# A minibinder and the DUF2188 surface

The target is a DUF2188 domain-containing protein from Lysobacter.

Target sequence: MSTLTTIYEVVPHASRCWRLRINGAHEIAFPNRDIARAAARVRARRQNQDTGGHTEVWVERLDGRMDREAVFVGRPGYGWAAEWRRQ

Starting binder: NRFEGRRSMEEAIRIARRVRRRLWPLASPNSVLYIAAYLRALDVEDPEAFERLLRLIDEDPEEGRRFDFRQSRKRGELAEEVLEEFLRALA

In silico complex, binder last:
Amino acid sequence: MSTLTTIYEVVPHASRCWRLRINGAHEIAFPNRDIARAAARVRARRQNQDTGGHTEVWVERLDGRMDREAVFVGRPGYGWAAEWRRQ
Amino acid sequence: NRFEGRRSMEEAIRIARRVRRRLWPLASPNSVLYIAAYLRALDVEDPEAFERLLRLIDEDPEEGRRFDFRQSRKRGELAEEVLEEFLRALA
Repeated sequence: MSTLTTIYEVVPHASRCWRLRINGAHEIAFPNRDIARAAARVRARRQNQDTGGHTEVWVERLDGRMDREAVFVGRPGYGWAAEWRRQ
Repeated sequence: NRFEGRRSMEEAIRIARRVRRRLWPLASPNSVLYIAAYLRALDVEDPEAFERLLRLIDEDPEEGRRFDFRQSRKRGELAEEVLEEFLRALA
């Protein structure tokens, strides 16, 4: 069931980098928070578009709290042509 | 076009590779595409800051390591647009 929701987290790294973490796994280190944040949103949006899966982007604040900055709502029954083709 | 007359994505990628190597060697190599998109967004939103960064890479890399990308919601959104457009063109 973990494949139904994907959580993208942007968190600081001890070496003054920011990491994009996907479902708790370390993946990509970035030079700053804004670049990591942009990467997270792009990847989360594309995964939602391509798979219909629910994705969220969470970004760690400088005080350590996590904010949910984006949600791309999952679509039960992905493949419903009318819904994702509506543009 | 917001990017007319500005550096291409290919040039931005070349610059981003140099930026990563000289200023942020601990960033993952596969972050380069995202750095490049951010640099294109920086060039649009704050071209003076972008030109300053280019000079720092060549003239004073130690000071360049302290280059502070000012946070901007608009710049982040523009970087996302650059990435989406570039990735779409590759498909």

All structures and changes in binding described here are predicted, not measured.

## The surface around target Phe30 and Pro31

Trial 1 applies Y34Q and E80Y to the starting binder. Its Tyr34 rests on target Phe30 and Ala39, while its Glu80 lies against target Ala38 and Val42 and pairs with Arg41. The mutations are expected to weaken binding greatly. No reliable complex emerges; losing either the ring or the salt bridge could be responsible.

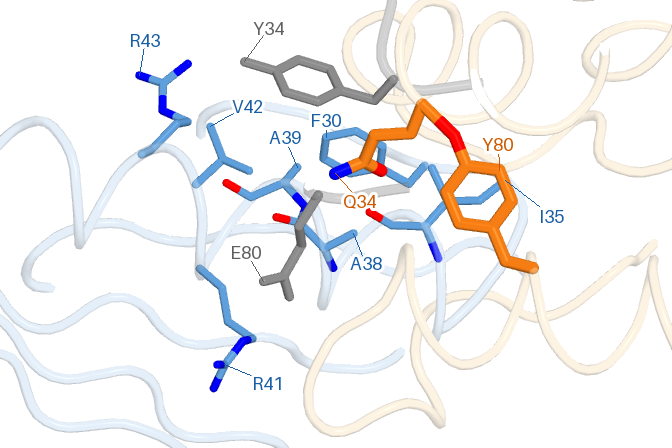
Y34Q and E80Y overlaid on the earlier pose near target Phe30, Ala39 and Arg41, with old side chains gray, new ones orange and target residues blue. Each close-up shows one of several predicted models, with close polar atoms joined by dashes; the discussion ignores those that don't recur across predictions.

Trial 2 makes W24D in a binder loop, where tryptophan leans on target Pro31. If tested, it should come out far behind the running best. The binder's placement becomes uncertain. Aromatic rings stack well on proline, and a small, charged aspartate is probably a poor substitute.

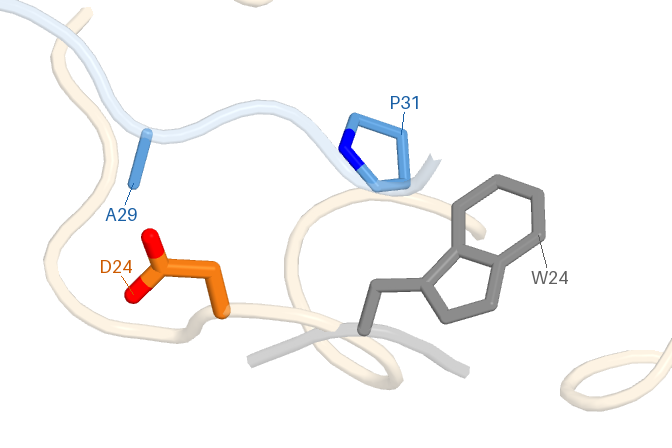
W24D overlaid on the earlier pose beside target Ala29 and Pro31.

Trial 3 combines S31Y and Q71K. Binder Ser31 sits against target Phe30, and binder Gln71 grazes target Arg33 and Asp34. This variant is predicted to bind much more loosely, with no dependable arrangement. Tyrosine may overfill the serine's space, though its effect is not isolated.

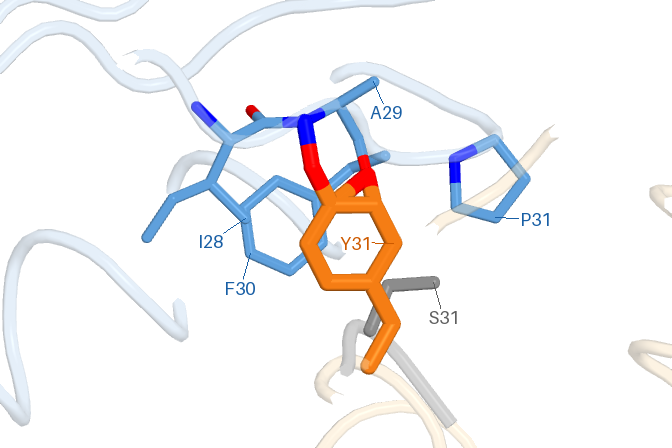
S31Y with target Ile28, Ala29, Phe30 and Pro31.

Trial 4 brings W24M, N30Y and Y34F. The old residues respectively cover target Pro31, brush Ile28, and meet Phe30 and Ala39. The set is expected to weaken binding sharply. Its contacts cannot be assigned, but removing the ring over the proline is again a plausible cost.

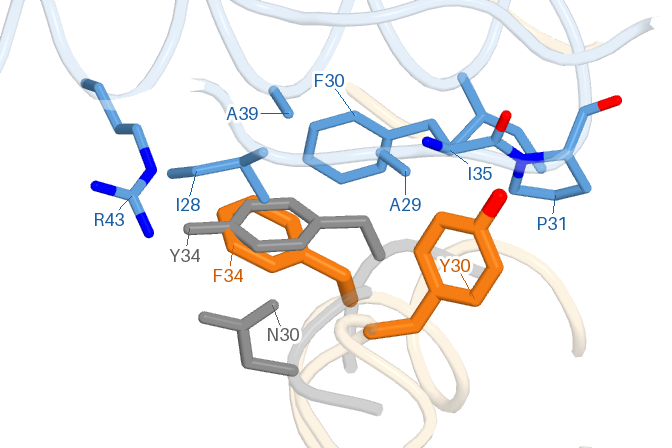
Y34F and N30Y near target Ile28, Phe30 and Ala39.

Trial 5 pairs Y38V with Q71H. Binder Tyr38 lies across target Asp34 and Ile35, whereas binder Gln71 is peripheral. In a test, the pair should fall behind the running best. No clear bound structure results; valine may be too short to reach the tyrosine's partners.

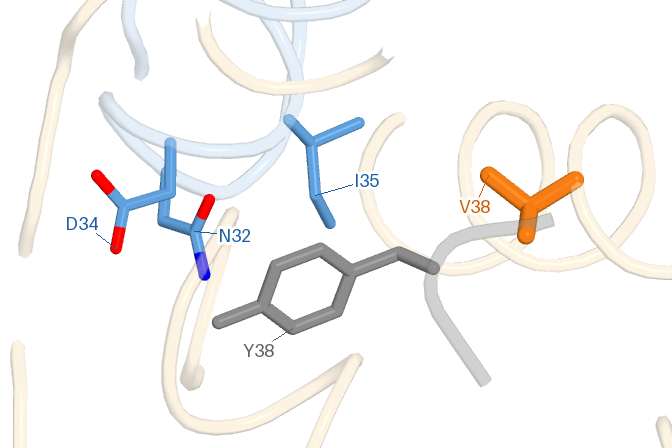
Y38V superimposed on the earlier pose near target Asp34 and Ile35.

Trial 6 makes S28L and I35E. Binder Ser28 hydrogen-bonds to the backbone of target Ala29 through both backbone and side chain, and binder Ile35 touches target Pro31. Much looser binding is predicted, without a trustworthy geometry. Leucine lacks the hydroxyl and glutamate brings charge to a nonpolar contact, so either could hurt.

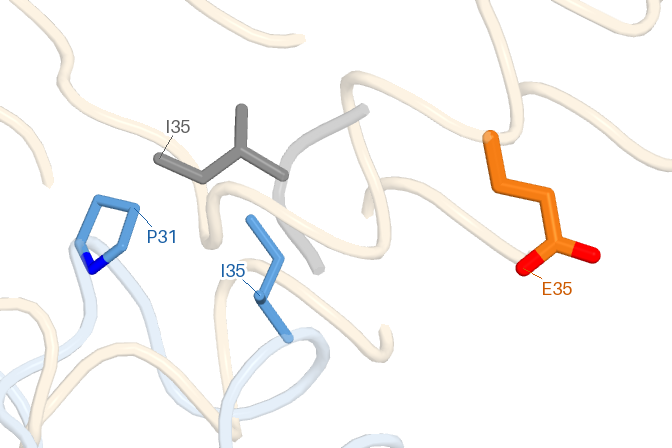
I35E superimposed on the earlier pose beside target Pro31 and Ile35.

Trial 7 introduces I35A and Y38R, where the binder meets target Pro31, Asp34 and Ile35. These mutations are expected to reduce binding severely. The complex is unresolved, but shrinking one side chain and replacing a neighboring ring likely strips away useful packing.

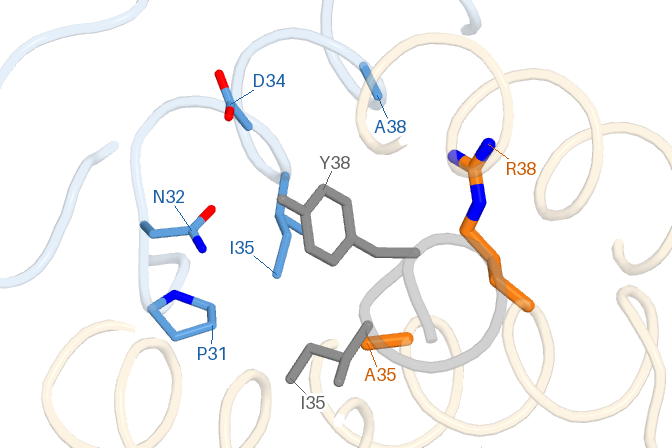
Y38R and I35A on the earlier pose, with target Pro31, Asp34 and Ile35.

Trial 8 combines S28M, N30M and F69S. Binder Ser28 bonds to target Ala29, while binder Asn30 and Phe69 skim target Ile28 and Asn32. If tested, the variant should trail the running best by a wide margin. It has no convincing placement, and the missing Ser28 hydroxyl is one possible cause.

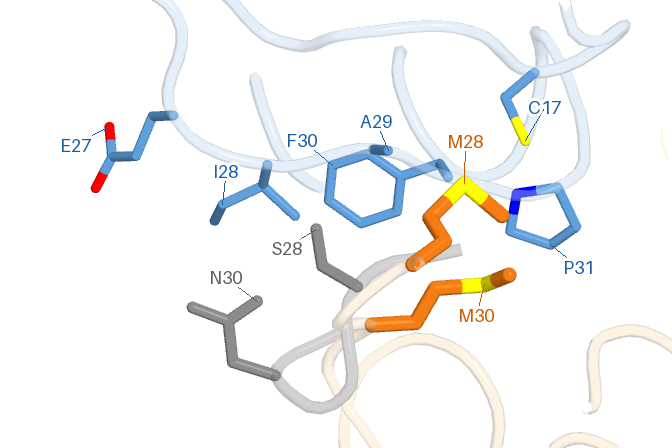
S28M and N30M on the earlier pose, along target Ile28, Ala29 and Phe30.

Trial 9 makes L26P, at a loop residue only lightly touching target Ser15, Cys17 and Ala29. The modelled binding is far looser and the docking uncertain. Such faint contacts do not explain the loss; proline may distort the loop leading to binder Ala27 and Ser28.

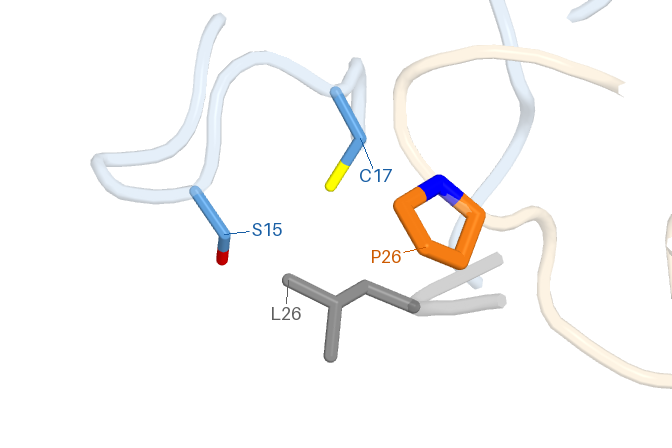
L26P beside target Ser15 and Cys17.

Trial 10 applies W24V, S28F and L87Y, whose original residues contact target Pro31, Ala29 and Arg46 respectively. A large loss of binding is expected, and no credible complex appears. The loop gives up both its ring and its hydroxyl, although the three effects cannot be separated.

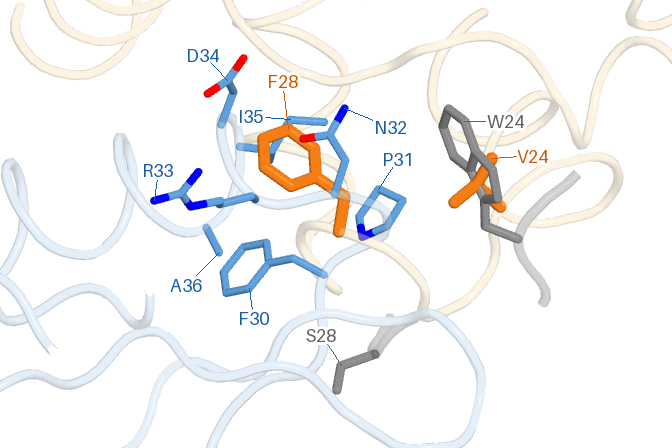
S28F and W24V overlaid on the earlier pose near target Phe30, Pro31 and Asn32.

Trial 11 pairs W24Y, at the ring over target Pro31, with N30E, at the glancing contact with target Ile28. If tested, it should come out ahead of the running best. Binder Tyr24 keeps the proline contact, and binder Glu30 now settles against Ile28. A better-fitting ring or glutamate's longer reach could account for the gain. Both mutations carry forward.

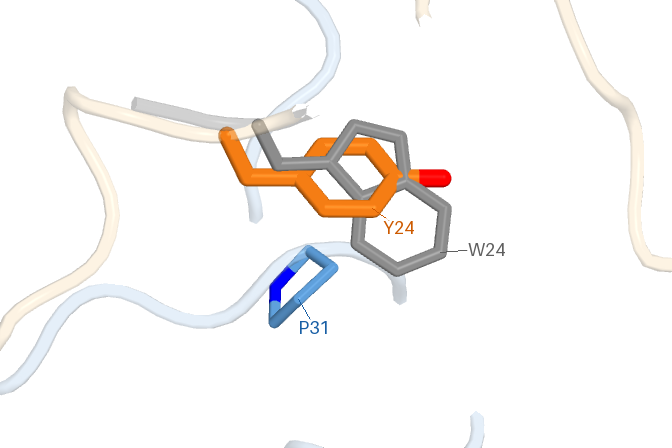
W24Y beside target Pro31.

## The binder's fourth helix, facing target Arg46 and Asn32

Trial 12 makes L87P, replacing a leucine that rests on target Arg46. The variant is predicted to bind about as well as the running best. Binder Pro87 scarcely reaches the arginine, but binder Leu90 takes up the contact, perhaps compensating. Proline may also disturb a helix less near its end. The mutation is not kept.

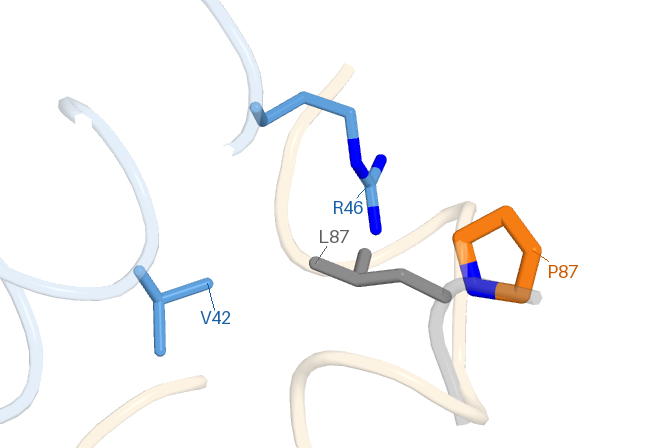
L87P with target Val42 and Arg46.

Trial 13 makes F69D, where phenylalanine only brushes target Asn32. It is expected to improve binding. Binder Asp69 also makes little contact, but binder Ser72 gains a hydrogen bond to Asn32. Meanwhile, binder Gln71 loses packing against target Asp34, and binder Arg65 approaches the like-charged target Arg16. The new bond may outweigh these costs. F69D joins the running best.

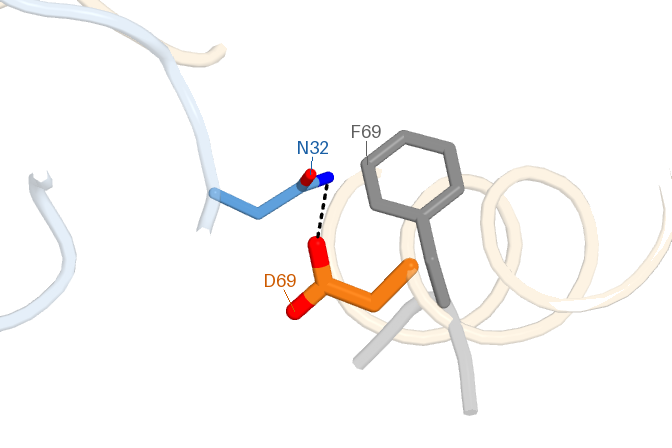
F69D beside target Asn32.

## From target Pro31 along the adjoining helix

Trial 14 combines Y24W and A27F. Binder Tyr24 touches target Pro31, and binder Ala27 nestles against target Phe30 and Pro31. In a test, this pair should land far behind the running best. No reliable fit is found. Since the starting binder accommodates tryptophan, crowding by Phe27 is the likelier cause.

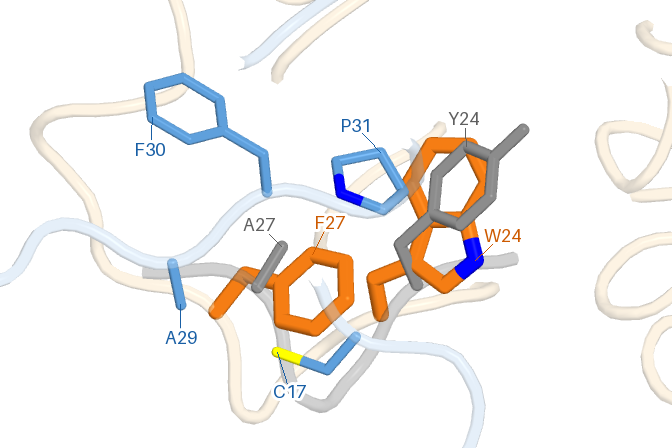
A27F and Y24W near target Ala29, Phe30 and Pro31.

Trial 15 makes Y34E and R88D. In the running best, binder Tyr34 contacts target Phe30 and Ala39 and hydrogen-bonds to Arg43; binder Arg88 just reaches target Arg46. Tighter binding is predicted. Binder Glu34 retains the packing and forms a salt bridge with Arg43, while binder Asp88 forms one with Arg46. Charge complementarity with this arginine-rich helix probably helps, and both mutations are kept.

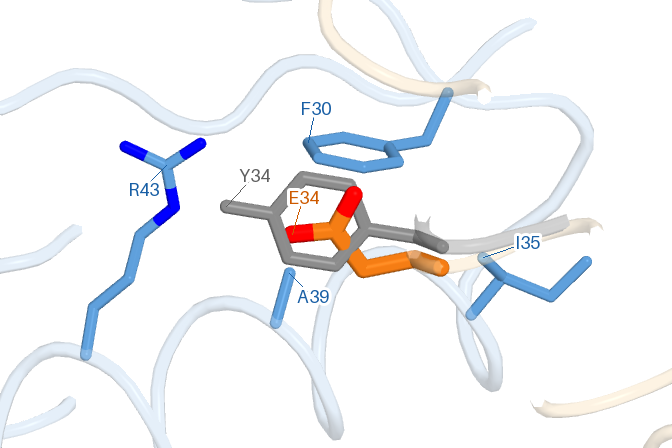
Y34E among target Phe30, Ile35, Ala39 and Arg43.

Trial 16 introduces L26G, E34T and D68F. Binder Leu26 now rests on target Ser15, Glu34 holds the contacts just described, and binder Asp68 grazes target Asn32. Together the mutations are expected to strengthen binding. Binder Thr34 gives up the salt bridge and sits against target Ile35 and Ala39, and binder Ser72 also meets that isoleucine. Binder Gly26 and Phe68 make only faint contacts. Closer packing around target Ile35 may explain the gain, but no single mutation can be credited. All three carry forward.

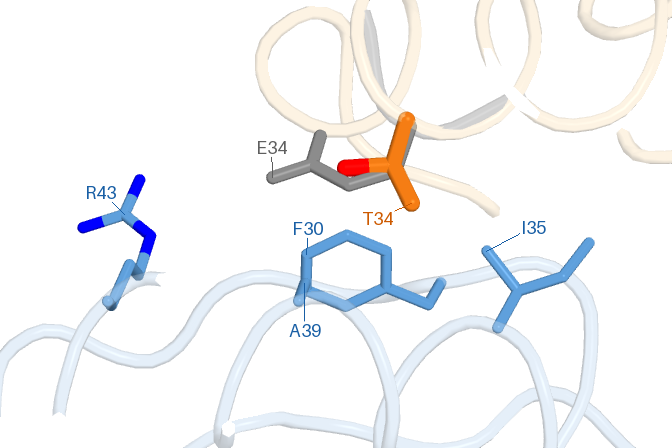
E34T among target Phe30, Ile35, Ala39 and Arg43.

Trial 17 pairs I35L with Y38F. Binder Ile35 touches target Pro31; binder Tyr38 lies on target Ile35 and Ala38 and hydrogen-bonds to the backbone of target Asp34. If tested, the pair should come out level with the running best. Both replacements preserve similar packing, although the hydrogen bond disappears, as does binder Ser72's contact with target Ile35. The ring thus seems to matter more than its hydroxyl. Neither mutation is kept.

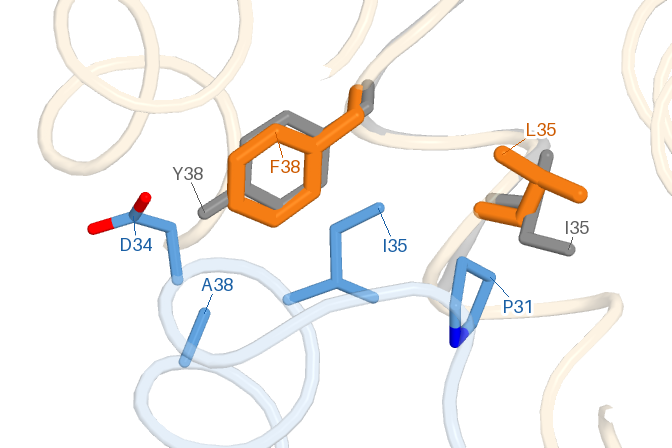
Y38F and I35L with target Pro31, Asp34, Ile35 and Ala38.

## The interface as a whole

The best design comes from trial 16 and is predicted to bind far better than the start, in a confidently modelled complex. It carries W24Y, L26G, N30E, Y34T, D68F, F69D and R88D.

Final binder: NRFEGRRSMEEAIRIARRVRRRLYPGASPESVLTIAAYLRALDVEDPEAFERLLRLIDEDPEEGRRFFDRQSRKRGELAEEVLEEFLDALA

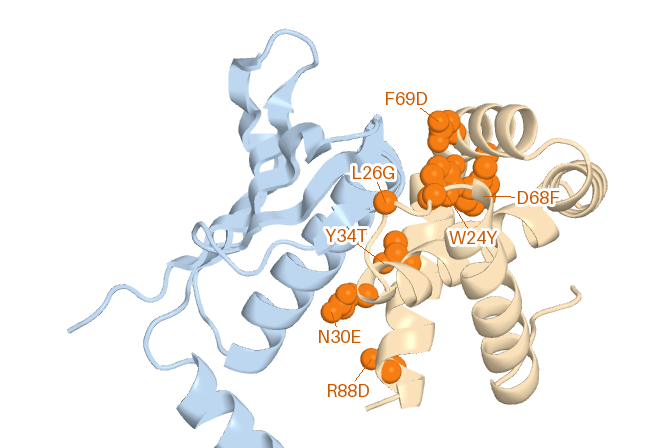
The final complex, with the target pale blue, the binder pale orange and side chains that differ from the start as orange spheres.

Around target Phe30 and Pro31, the predictions favor an aromatic ring at binder position 24, small residues at 27 and 31, and isoleucine or leucine at 35. Binder Ser28 bonds to the exposed backbone of target Ala29, with binder Glu30 alongside on target Ile28. Target Ile35 appears to suit a ring at binder position 38 and a compact threonine at 34. In the final model, binder Asp69 and Ser72 both hydrogen-bond to target Asn32.

Along the target helix, the favored design sets acidic Glu80, Glu84 and Asp88 against target Arg41, Arg45 and Arg46, while binder Leu83 covers target Val42. Binder Leu87 appears more dispensable.

The predictions argue most directly against aspartate at binder position 24 and proline at 26. More tentatively, because these mutations come in combinations, they disfavor bulk at 27, 28 or 31, charge or truncation at 35, and removal of the ring at 38 or the acid at 80.